Engineer: The surface our minibinder covers on replication factor A protein 3, from Lipomycetaceae, combines a helical stretch, neighbouring strands and loops, with both hydrophobic and charged side chains.

The target sequence is MNADGICPRVNAQYLKPYTESVVRLIGRVTQVNGDTAILDAAGSVTVHSTRDLVFTEGQIFEITGRVNADLSVKALDGINHGSDGNMDNVNKMVELVQRHKAFYYNI

The starting binder is SNKSFEELAEEALEAARKLAEKLPKLGLRLADEVLEIVESYPKGVDPEKIEEIKKEVKEARERLEASQ

This is the structural model for those sequences.
């Protein structure tokens, strides 16, 4: 998290540096198993829901959550954006942000 | 990959535009974030391309607001 309080945008390839940090993750739900979902975000990410967050297979969710040591994410909040997007486009935006994070996130 | 900042930025702007066609709220917000990065480094991206995409984003935002 940078000095502006903006959580970094991540995907599966950029989780490890952020263990124990709060991040923003956008992914498409590929599997739901109870309060746990698998999201596709340039790789598979396990996300544990809050009691108020219900994952739906096929939907793109934007998650604010804490990265656990096992690289799963505990969701603190989530937004369902629907099913019609293309994750390749989301992943390109995450790549730009991560490659230039020192500028964008002041880190 | 060895893509330059300009290449990554152009790809990200185009990706945001494409995303906004299907998911307007998310795509437009991501476009704003990408434009903020890009406009901090104006020599890194072709200014004509930036202005073209800014115009498309503005028009898409207007359509979204009119449909709400």
């Amino acid at each position: 998290m940078n000095a502006d309080g903006i959580c970094p945008r991540v995907n599966a390839q950029y989780l490890k540096p952020y263990t124990e940090s709060v991040v923003r993750l956008i992914g498409r739900v590929t599997q739901v198993n109870g309060d746990t979902a698998i999201l596709d975000a340039a790789g598979s990410v396990t996300v544990h829901s809050t009691r108020d967050l219900v994952f739906t297979e096929g939907q793109i969710f934007e998650i604010t959550g804490r990265v656990n040591a096992d690289l799963s994410v505990k969701a603190l909040d989530g937004i369902n954006h629907g099913s019609d997007g293309n994750m390749d486009n989301v992943n390109k935006m995450v790549e730009l942000v991560q490659r230039h994070k020192a500028f964008y996130y002041n880190i | 990959s060895n893509k330059s900042f300009e290449e990554l930025a152009e790809e990200a702007l185009e990706a945001a535009r494409k995303l906004a066609e299907k998911l307007p709220k998310l795509g437009l917000r991501l476009a704003d974030e990408v434009l903020e990065i890009v406009e901090s480094y104006p020599k890194g991206v072709d200014p004509e391309k930036i202005e073209e995409i800014k115009k498309e984003v503005k028009e898409a935002r207007e359509r979204l607001e009119a449909s709400q």

Analyst: All structures and outcomes here are computed, not measured.

Engineer: Take A16P. Ala16, in the binder's first helix, rests on target Met93.

Analyst: It is a far poorer predicted binder, with no reliable pose. Proline lacks a backbone amide hydrogen and probably disrupts the helix.

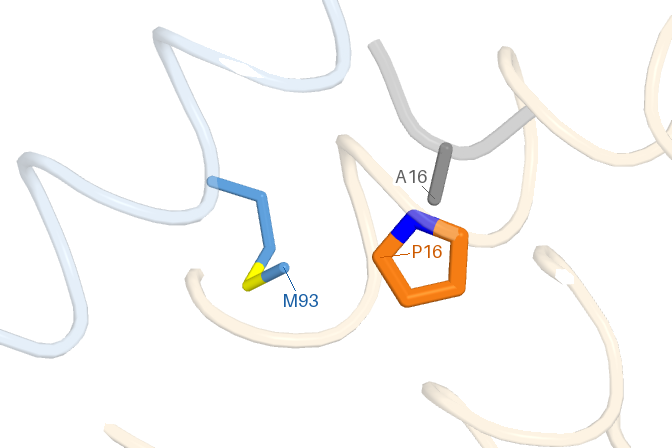
A16P beside target Met93, with the old side chain gray, the new one orange and target residues blue. In every panel, a dashed line is a polar contact in that particular model; some don't hold up in repeat predictions, and the text doesn't count them.

Engineer: What about L23Y? Leu23, in the loop between the binder's first and second helices, touches target His81 and Gly85.

Analyst: The calculation strongly disfavors it and cannot place the binder with confidence. Tyrosine's hydroxyl may be hard to accommodate there.

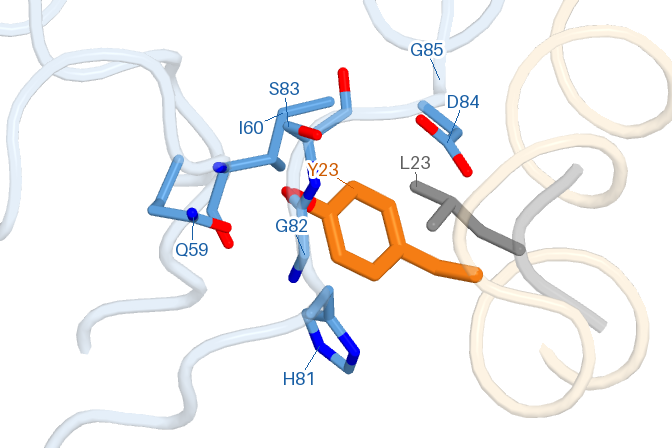
L23Y overlaid on the earlier pose, near target Ile60, His81 and Gly85.

Engineer: And L26E+R29E, in the second helix? Leu26 lies against target Ile26 and His81, while Arg29 pairs with target Glu62 but sits near the like-charged Arg9.

Analyst: This candidate is predicted to bind much more weakly. The pose changes, and neither glutamate holds a steady contact. Putting charge against a hydrophobic residue may be costly, but the substitutions are not separated.

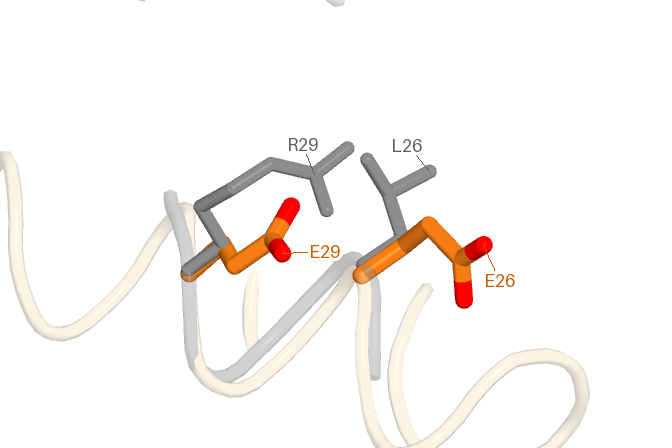
L26E+R29E, with the old binder overlaid on the new pose and no target residue close enough to draw.

Engineer: How does L23D fare, replacing the leucine on target His81 and Gly85?

Analyst: It is predicted to be very damaging, and no dependable pose emerges. Aspartate offers little hydrophobic surface and may be repelled by nearby target Asp84.

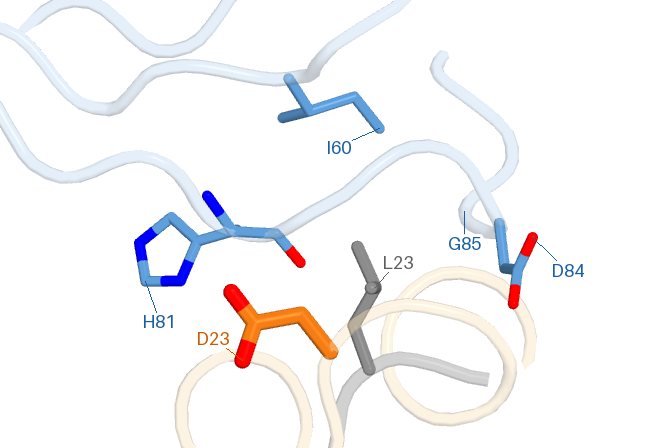
L23D overlaid on the earlier pose, near target Ile60, His81, Asp84 and Gly85.

Engineer: Consider R29E+Y41P. Arg29 sits between target Arg9 and Glu62, and the binder's loop residue Tyr41 touches target Phe103.

Analyst: This is a better predicted binder and becomes the running best. Glu29 forms a salt bridge with target Arg9, though it now faces like charge at Glu62. Pro41 has no steady contact, and binder Leu23 also reaches target Gly82. The charge reversal may help, but neither substitution can take sole credit.

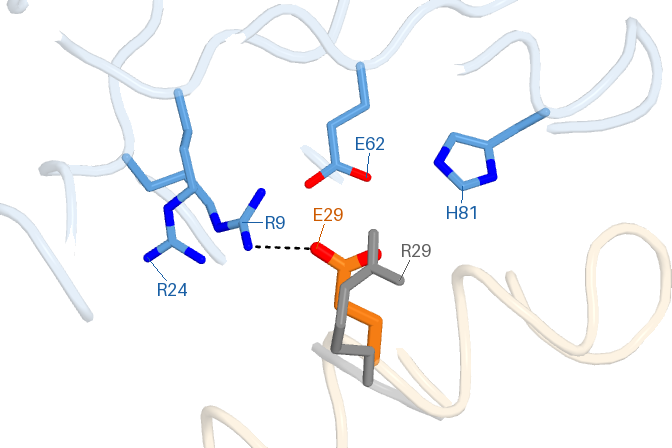
R29E among target Arg9, Arg24, Glu62 and His81.

Engineer: On that background, what of F5T+A12M+L23H? In the first helix, Phe5 touches target Leu96 and His100, and Ala12 touches Met93 and Leu96. Leu23 covers target His81, Gly82 and Gly85.

Analyst: The calculation disfavors it by a wide margin. Thr5 meets target Phe103, Met12 meets Met93 and Tyr104, and His23 hydrogen-bonds to the backbone of Asp84. These contacts apparently fail to replace the lost packing.

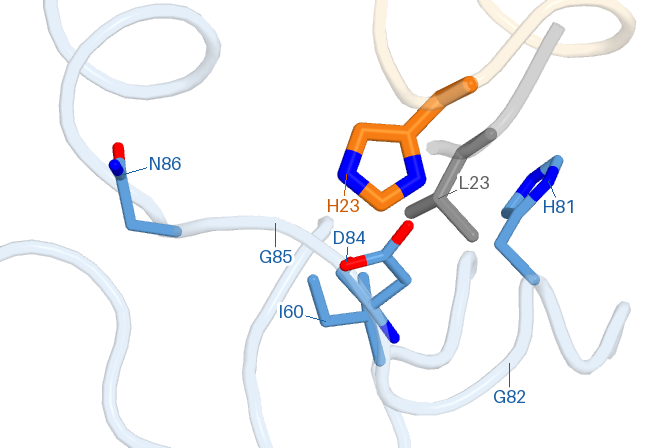
L23H near target His81, Gly82, Asp84 and Gly85.

Engineer: Then F5Q+A15Q+L26H? Phe5 lies on target Leu96 and His100, Ala15 on Asn89 and Lys92, and Leu26 on Ile26 and His81.

Analyst: Predicted binding is much weaker, with no trustworthy pose. Making all these positions more polar plausibly removes too much hydrophobic contact.

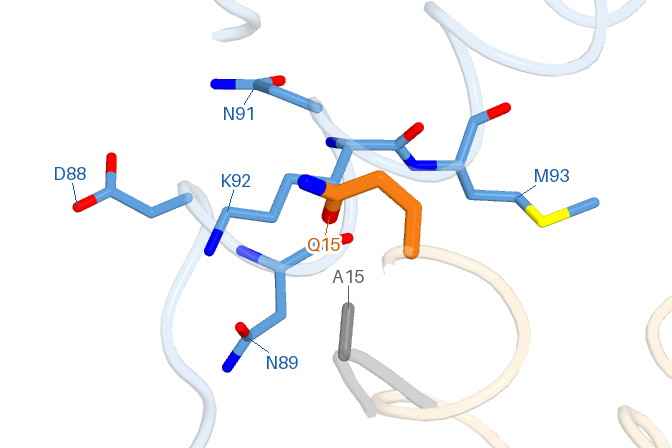
A15Q overlaid on the earlier pose, near target Asn89, Lys92 and Met93.

Engineer: What does L30E do? Leu30, in the second helix, currently touches target Met93.

Analyst: It gives a poorer predicted binder. The pose is different, with Glu30 against target His100. In this background, losing the leucine may loosen the original arrangement.

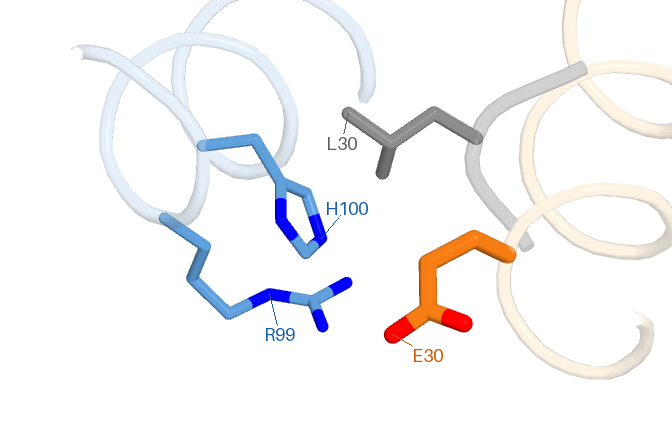
L30E near target Arg99 and His100, with the old binder overlaid on the new pose.

Engineer: And A15E+L30W+P42W? Ala15 contacts target Asn89 and Lys92, Leu30 contacts Met93, and the binder's loop residue Pro42 contacts Phe103.

Analyst: The set is predicted to be severely damaging. In a different pose, Glu15 meets target Val97 and Tyr104, with a backbone hydrogen bond to the latter. Trp30 lands on target His100, and Trp42 on Asn89 and Val90. The added bulk may not fit the earlier arrangement.

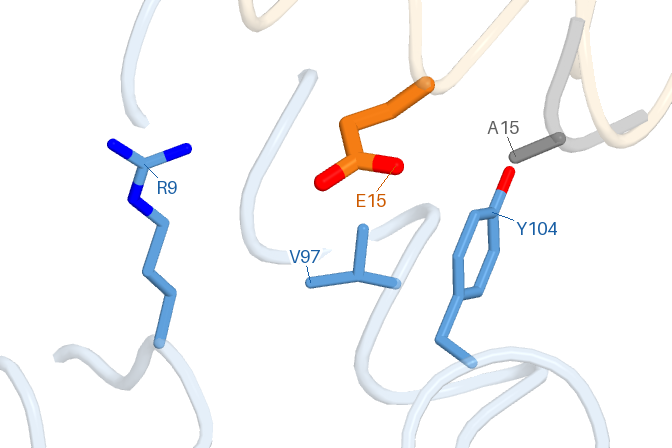
A15E near target Arg9, Val97 and Tyr104, with the old binder overlaid on the new pose.

Engineer: Take L23F+L30E+A31L. Leu23 touches target His81, Gly82 and Gly85, Leu30 touches Met93, and Ala31, in the second helix, has no steady contact.

Analyst: This candidate is predicted to bind more tightly and is carried forward. The pose shifts, and Phe23 nestles against target Ile60, Asp84, Gly85 and Val90. Glu30 touches target Met93 and forms salt bridges with Arg9 and Arg24, while Leu31 stays off the target. Binder Phe5 and Leu8 move onto target Phe103. Since L30E alone is disfavored, its value seems to depend on the accompanying substitutions.

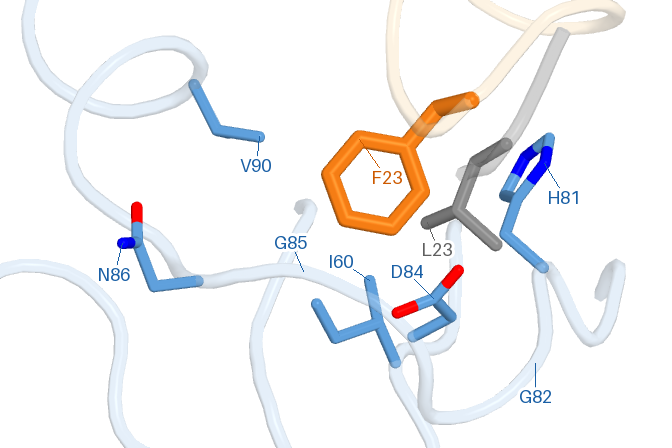
L23F near target Ile60, Asp84, Gly85 and Val90.

Engineer: From there, F23H+E29I+I37E? Phe23 occupies that Ile60 and Val90 patch, Glu29 now pairs with target Arg24 near Glu62, and Ile37, in the second helix, lies on target Phe103 and Tyr104.

Analyst: It is a much poorer predicted binder, with a shifted pose. His23 touches target Asp84 and His81, hydrogen-bonding to the latter's backbone. Ile29 only grazes the target, and Glu37 moves to target Leu96, Val97 and His100, with a hydrogen bond to that histidine. The new bonds seem a poor trade for hydrophobic packing and a salt bridge.

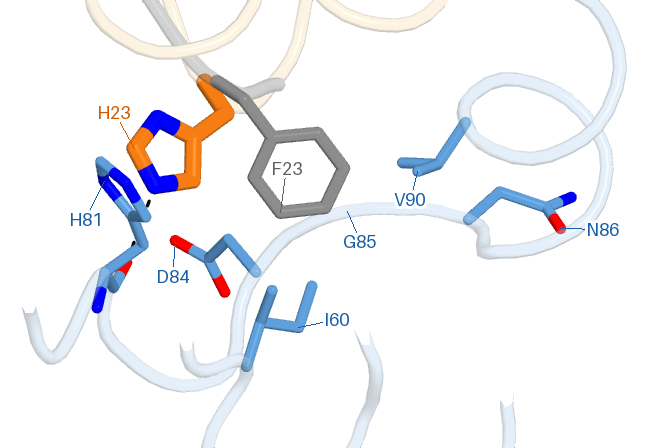
F23H near target Ile60, His81, Asp84 and Val90.

Engineer: What about L8F+L26Q? Leu8, in the first helix, contacts target His100 and Phe103, and Leu26 contacts Ile26.

Analyst: The calculation heavily disfavors the pair. Phe8 adds target Tyr104, but binder Ala9 and Ala12 lose Phe103. Gln26 gives up target Ile26 for a hydrogen bond to Glu62. Either loss could matter.

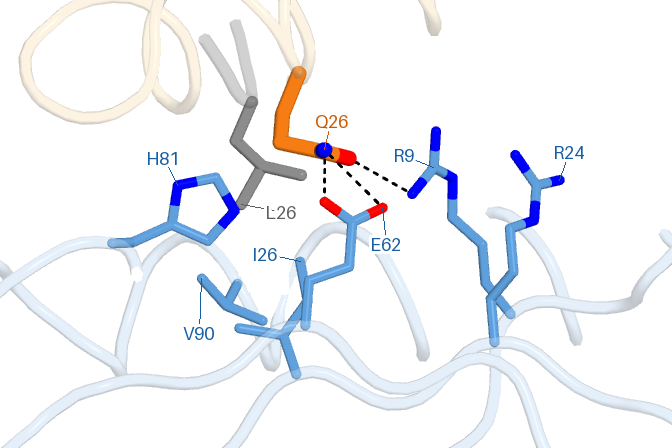
L26Q near target Arg9, Ile26, Glu62 and His81.

Engineer: How about E11I+E30H? Glu11, in the first helix, touches target Leu96, while Glu30 touches Met93 and pairs with Arg9 and Arg24.

Analyst: It is predicted to bind far more weakly, and its pose is uncertain. Removing the negative charge beside the target arginines is a plausible cause, though E11I may contribute.

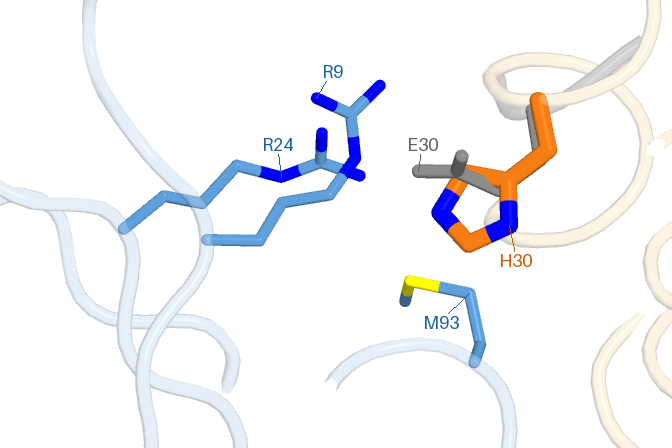
E30H overlaid on the earlier pose, near target Arg9, Arg24 and Met93.

Engineer: And L8F alone, replacing the leucine on target His100 and Phe103?

Analyst: That is disfavored, though less than with L26Q, which suggests the glutamine carries its own cost. Phe8 again reaches target Tyr104 while binder Ala9 and Ala12 lose Phe103. The larger ring may keep these small residues from approaching closely.

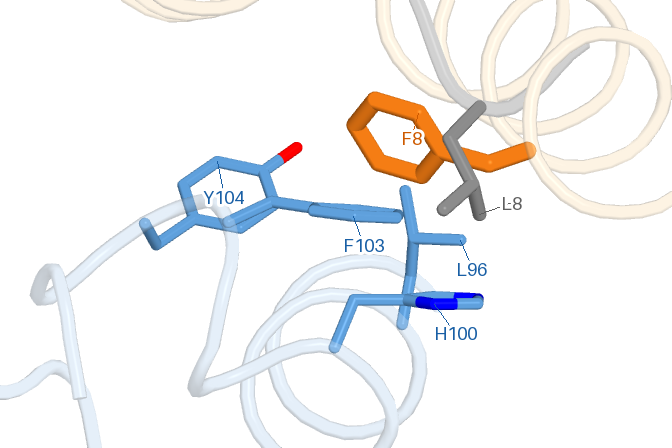
L8F near target Leu96, His100, Phe103 and Tyr104.

Engineer: What does V34I do? Val34, in the second helix, has no steady target contact in the running best.

Analyst: It is predicted to be advantageous and becomes the running best. Ile34 has no steady contact either. Binder Ala12 gains target Tyr104, Glu29 switches from Arg24 to Arg9, and Glu30 loses its bridge to Arg24. These contacts do not clearly explain the gain; packing within the binder may be involved.

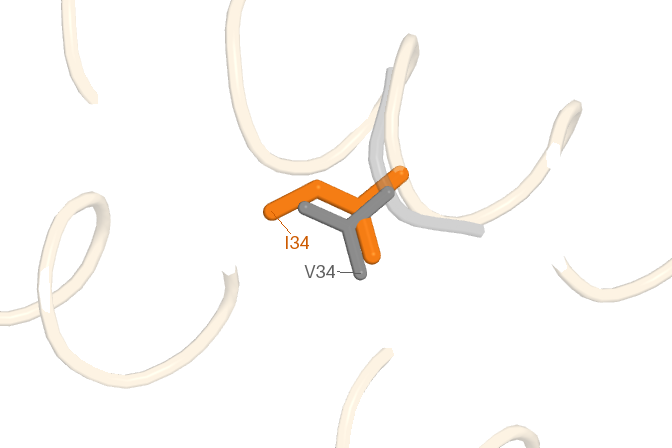
V34I, with no target residue close enough to draw.

Engineer: Consider L8F+F23W+E29Q. Leu8 touches target His100 and Phe103, Phe23 covers Ile60, Asp84, Gly85 and Val90, and Glu29 pairs with Arg9 near Glu62.

Analyst: Predicted binding is weaker. Trp23 trades target Asp84 for His81, and Gln29 hydrogen-bonds to Arg9. Phe8 reaches target Tyr104, with binder Ala9 and Ala12 again off Phe103. L8F could account for the drop, leaving the other substitutions unresolved.

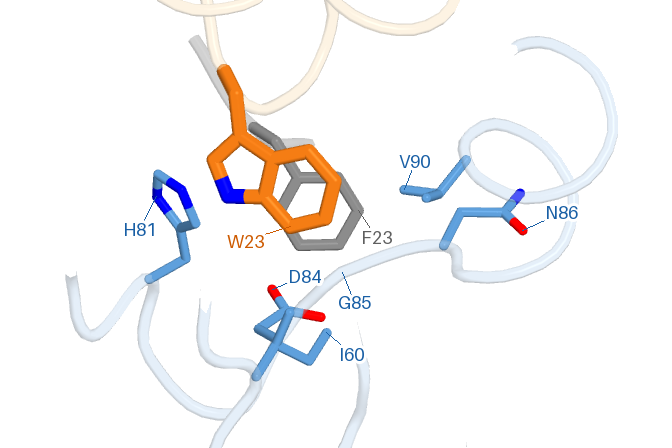
F23W near target Ile60, His81, Gly85 and Val90.

Engineer: And A9Q+F23L+L26Y? Binder Ala9, in the first helix, rests on target Phe103, Phe23 on the Ile60 and Val90 patch, and Leu26 on Ile26.

Analyst: This is a far poorer predicted binder, without a credible pose. Gln9 and Tyr26 may crowd the interface while Leu23 fills less of it, but their effects cannot be separated.

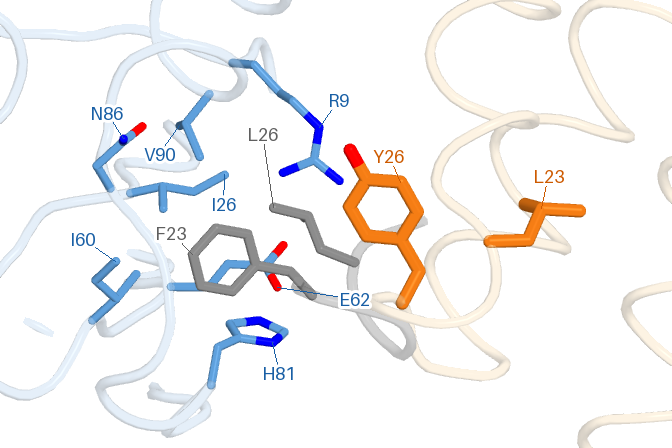
F23L+L26Y overlaid on the earlier pose, near target Ile26, Ile60, His81 and Val90.

Engineer: What of E29D? Glu29 pairs with target Arg9 and lies near Glu62.

Analyst: It is predicted to be tolerated, with essentially no change, so the running best keeps Glu29. The shorter Asp29 loses the salt bridge and remains near target Glu62, while binder Phe23 gains His81. That bridge therefore seems dispensable.

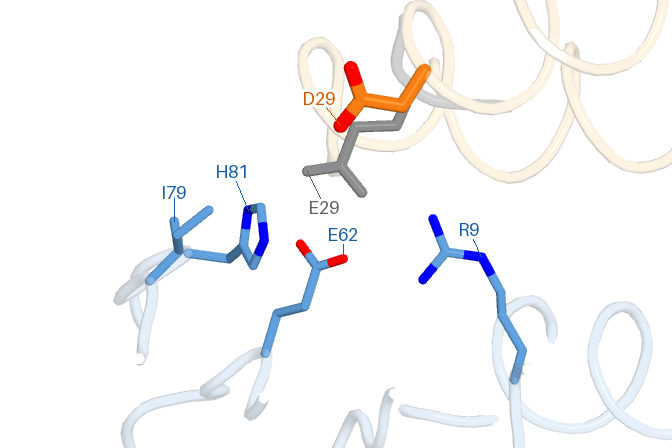
E29D near target Arg9, Glu62, Ile79 and His81.

Engineer: Which design is best overall?

Analyst: The one carrying L23F+R29E+L30E+A31L+V34I+Y41P, a far better predicted binder than the start, with a confidently modelled interface.

Its sequence is SNKSFEELAEEALEAARKLAEKFPKLGLEELDEILEIVESPPKGVDPEKIEEIKKEVKEARERLEASQ

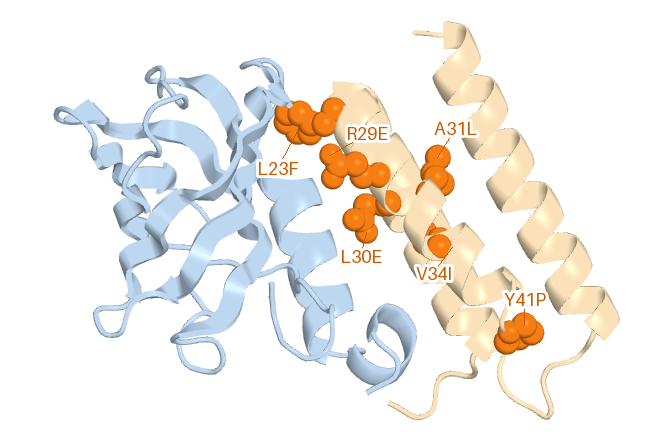
The whole final complex, with the target pale blue, the binder pale orange and side chains that differ from the start as orange spheres.

Engineer: So what does this target want from a binder?

Analyst: The predictions favor hydrophobic packing alongside acidic side chains. Binder Phe23 covers target Ile60 and Val90, Leu19 lies on Val90 and Met93, and Leu26 meets Ile26. Around target Phe103, they favor the fit of binder Phe5, Leu8 and Ile37 with small alanines at 9 and 12.

Binder Glu29, Glu30 and Glu33 face target Arg9, with Glu33 also pairing with Arg24, and binder Lys22 pairs with target Asp84. Aspartate serves equally at 29, while glutamate at 30 is favored only together with Phe23 and Leu31. Isoleucine is preferred to valine at 34 despite making no steady contact.

The calculations argue against proline at binder position 16, phenylalanine at 8, and tyrosine or aspartate at 23. They also disfavor every candidate with histidine at 23 or a more polar residue at 26, although those all carry other substitutions too.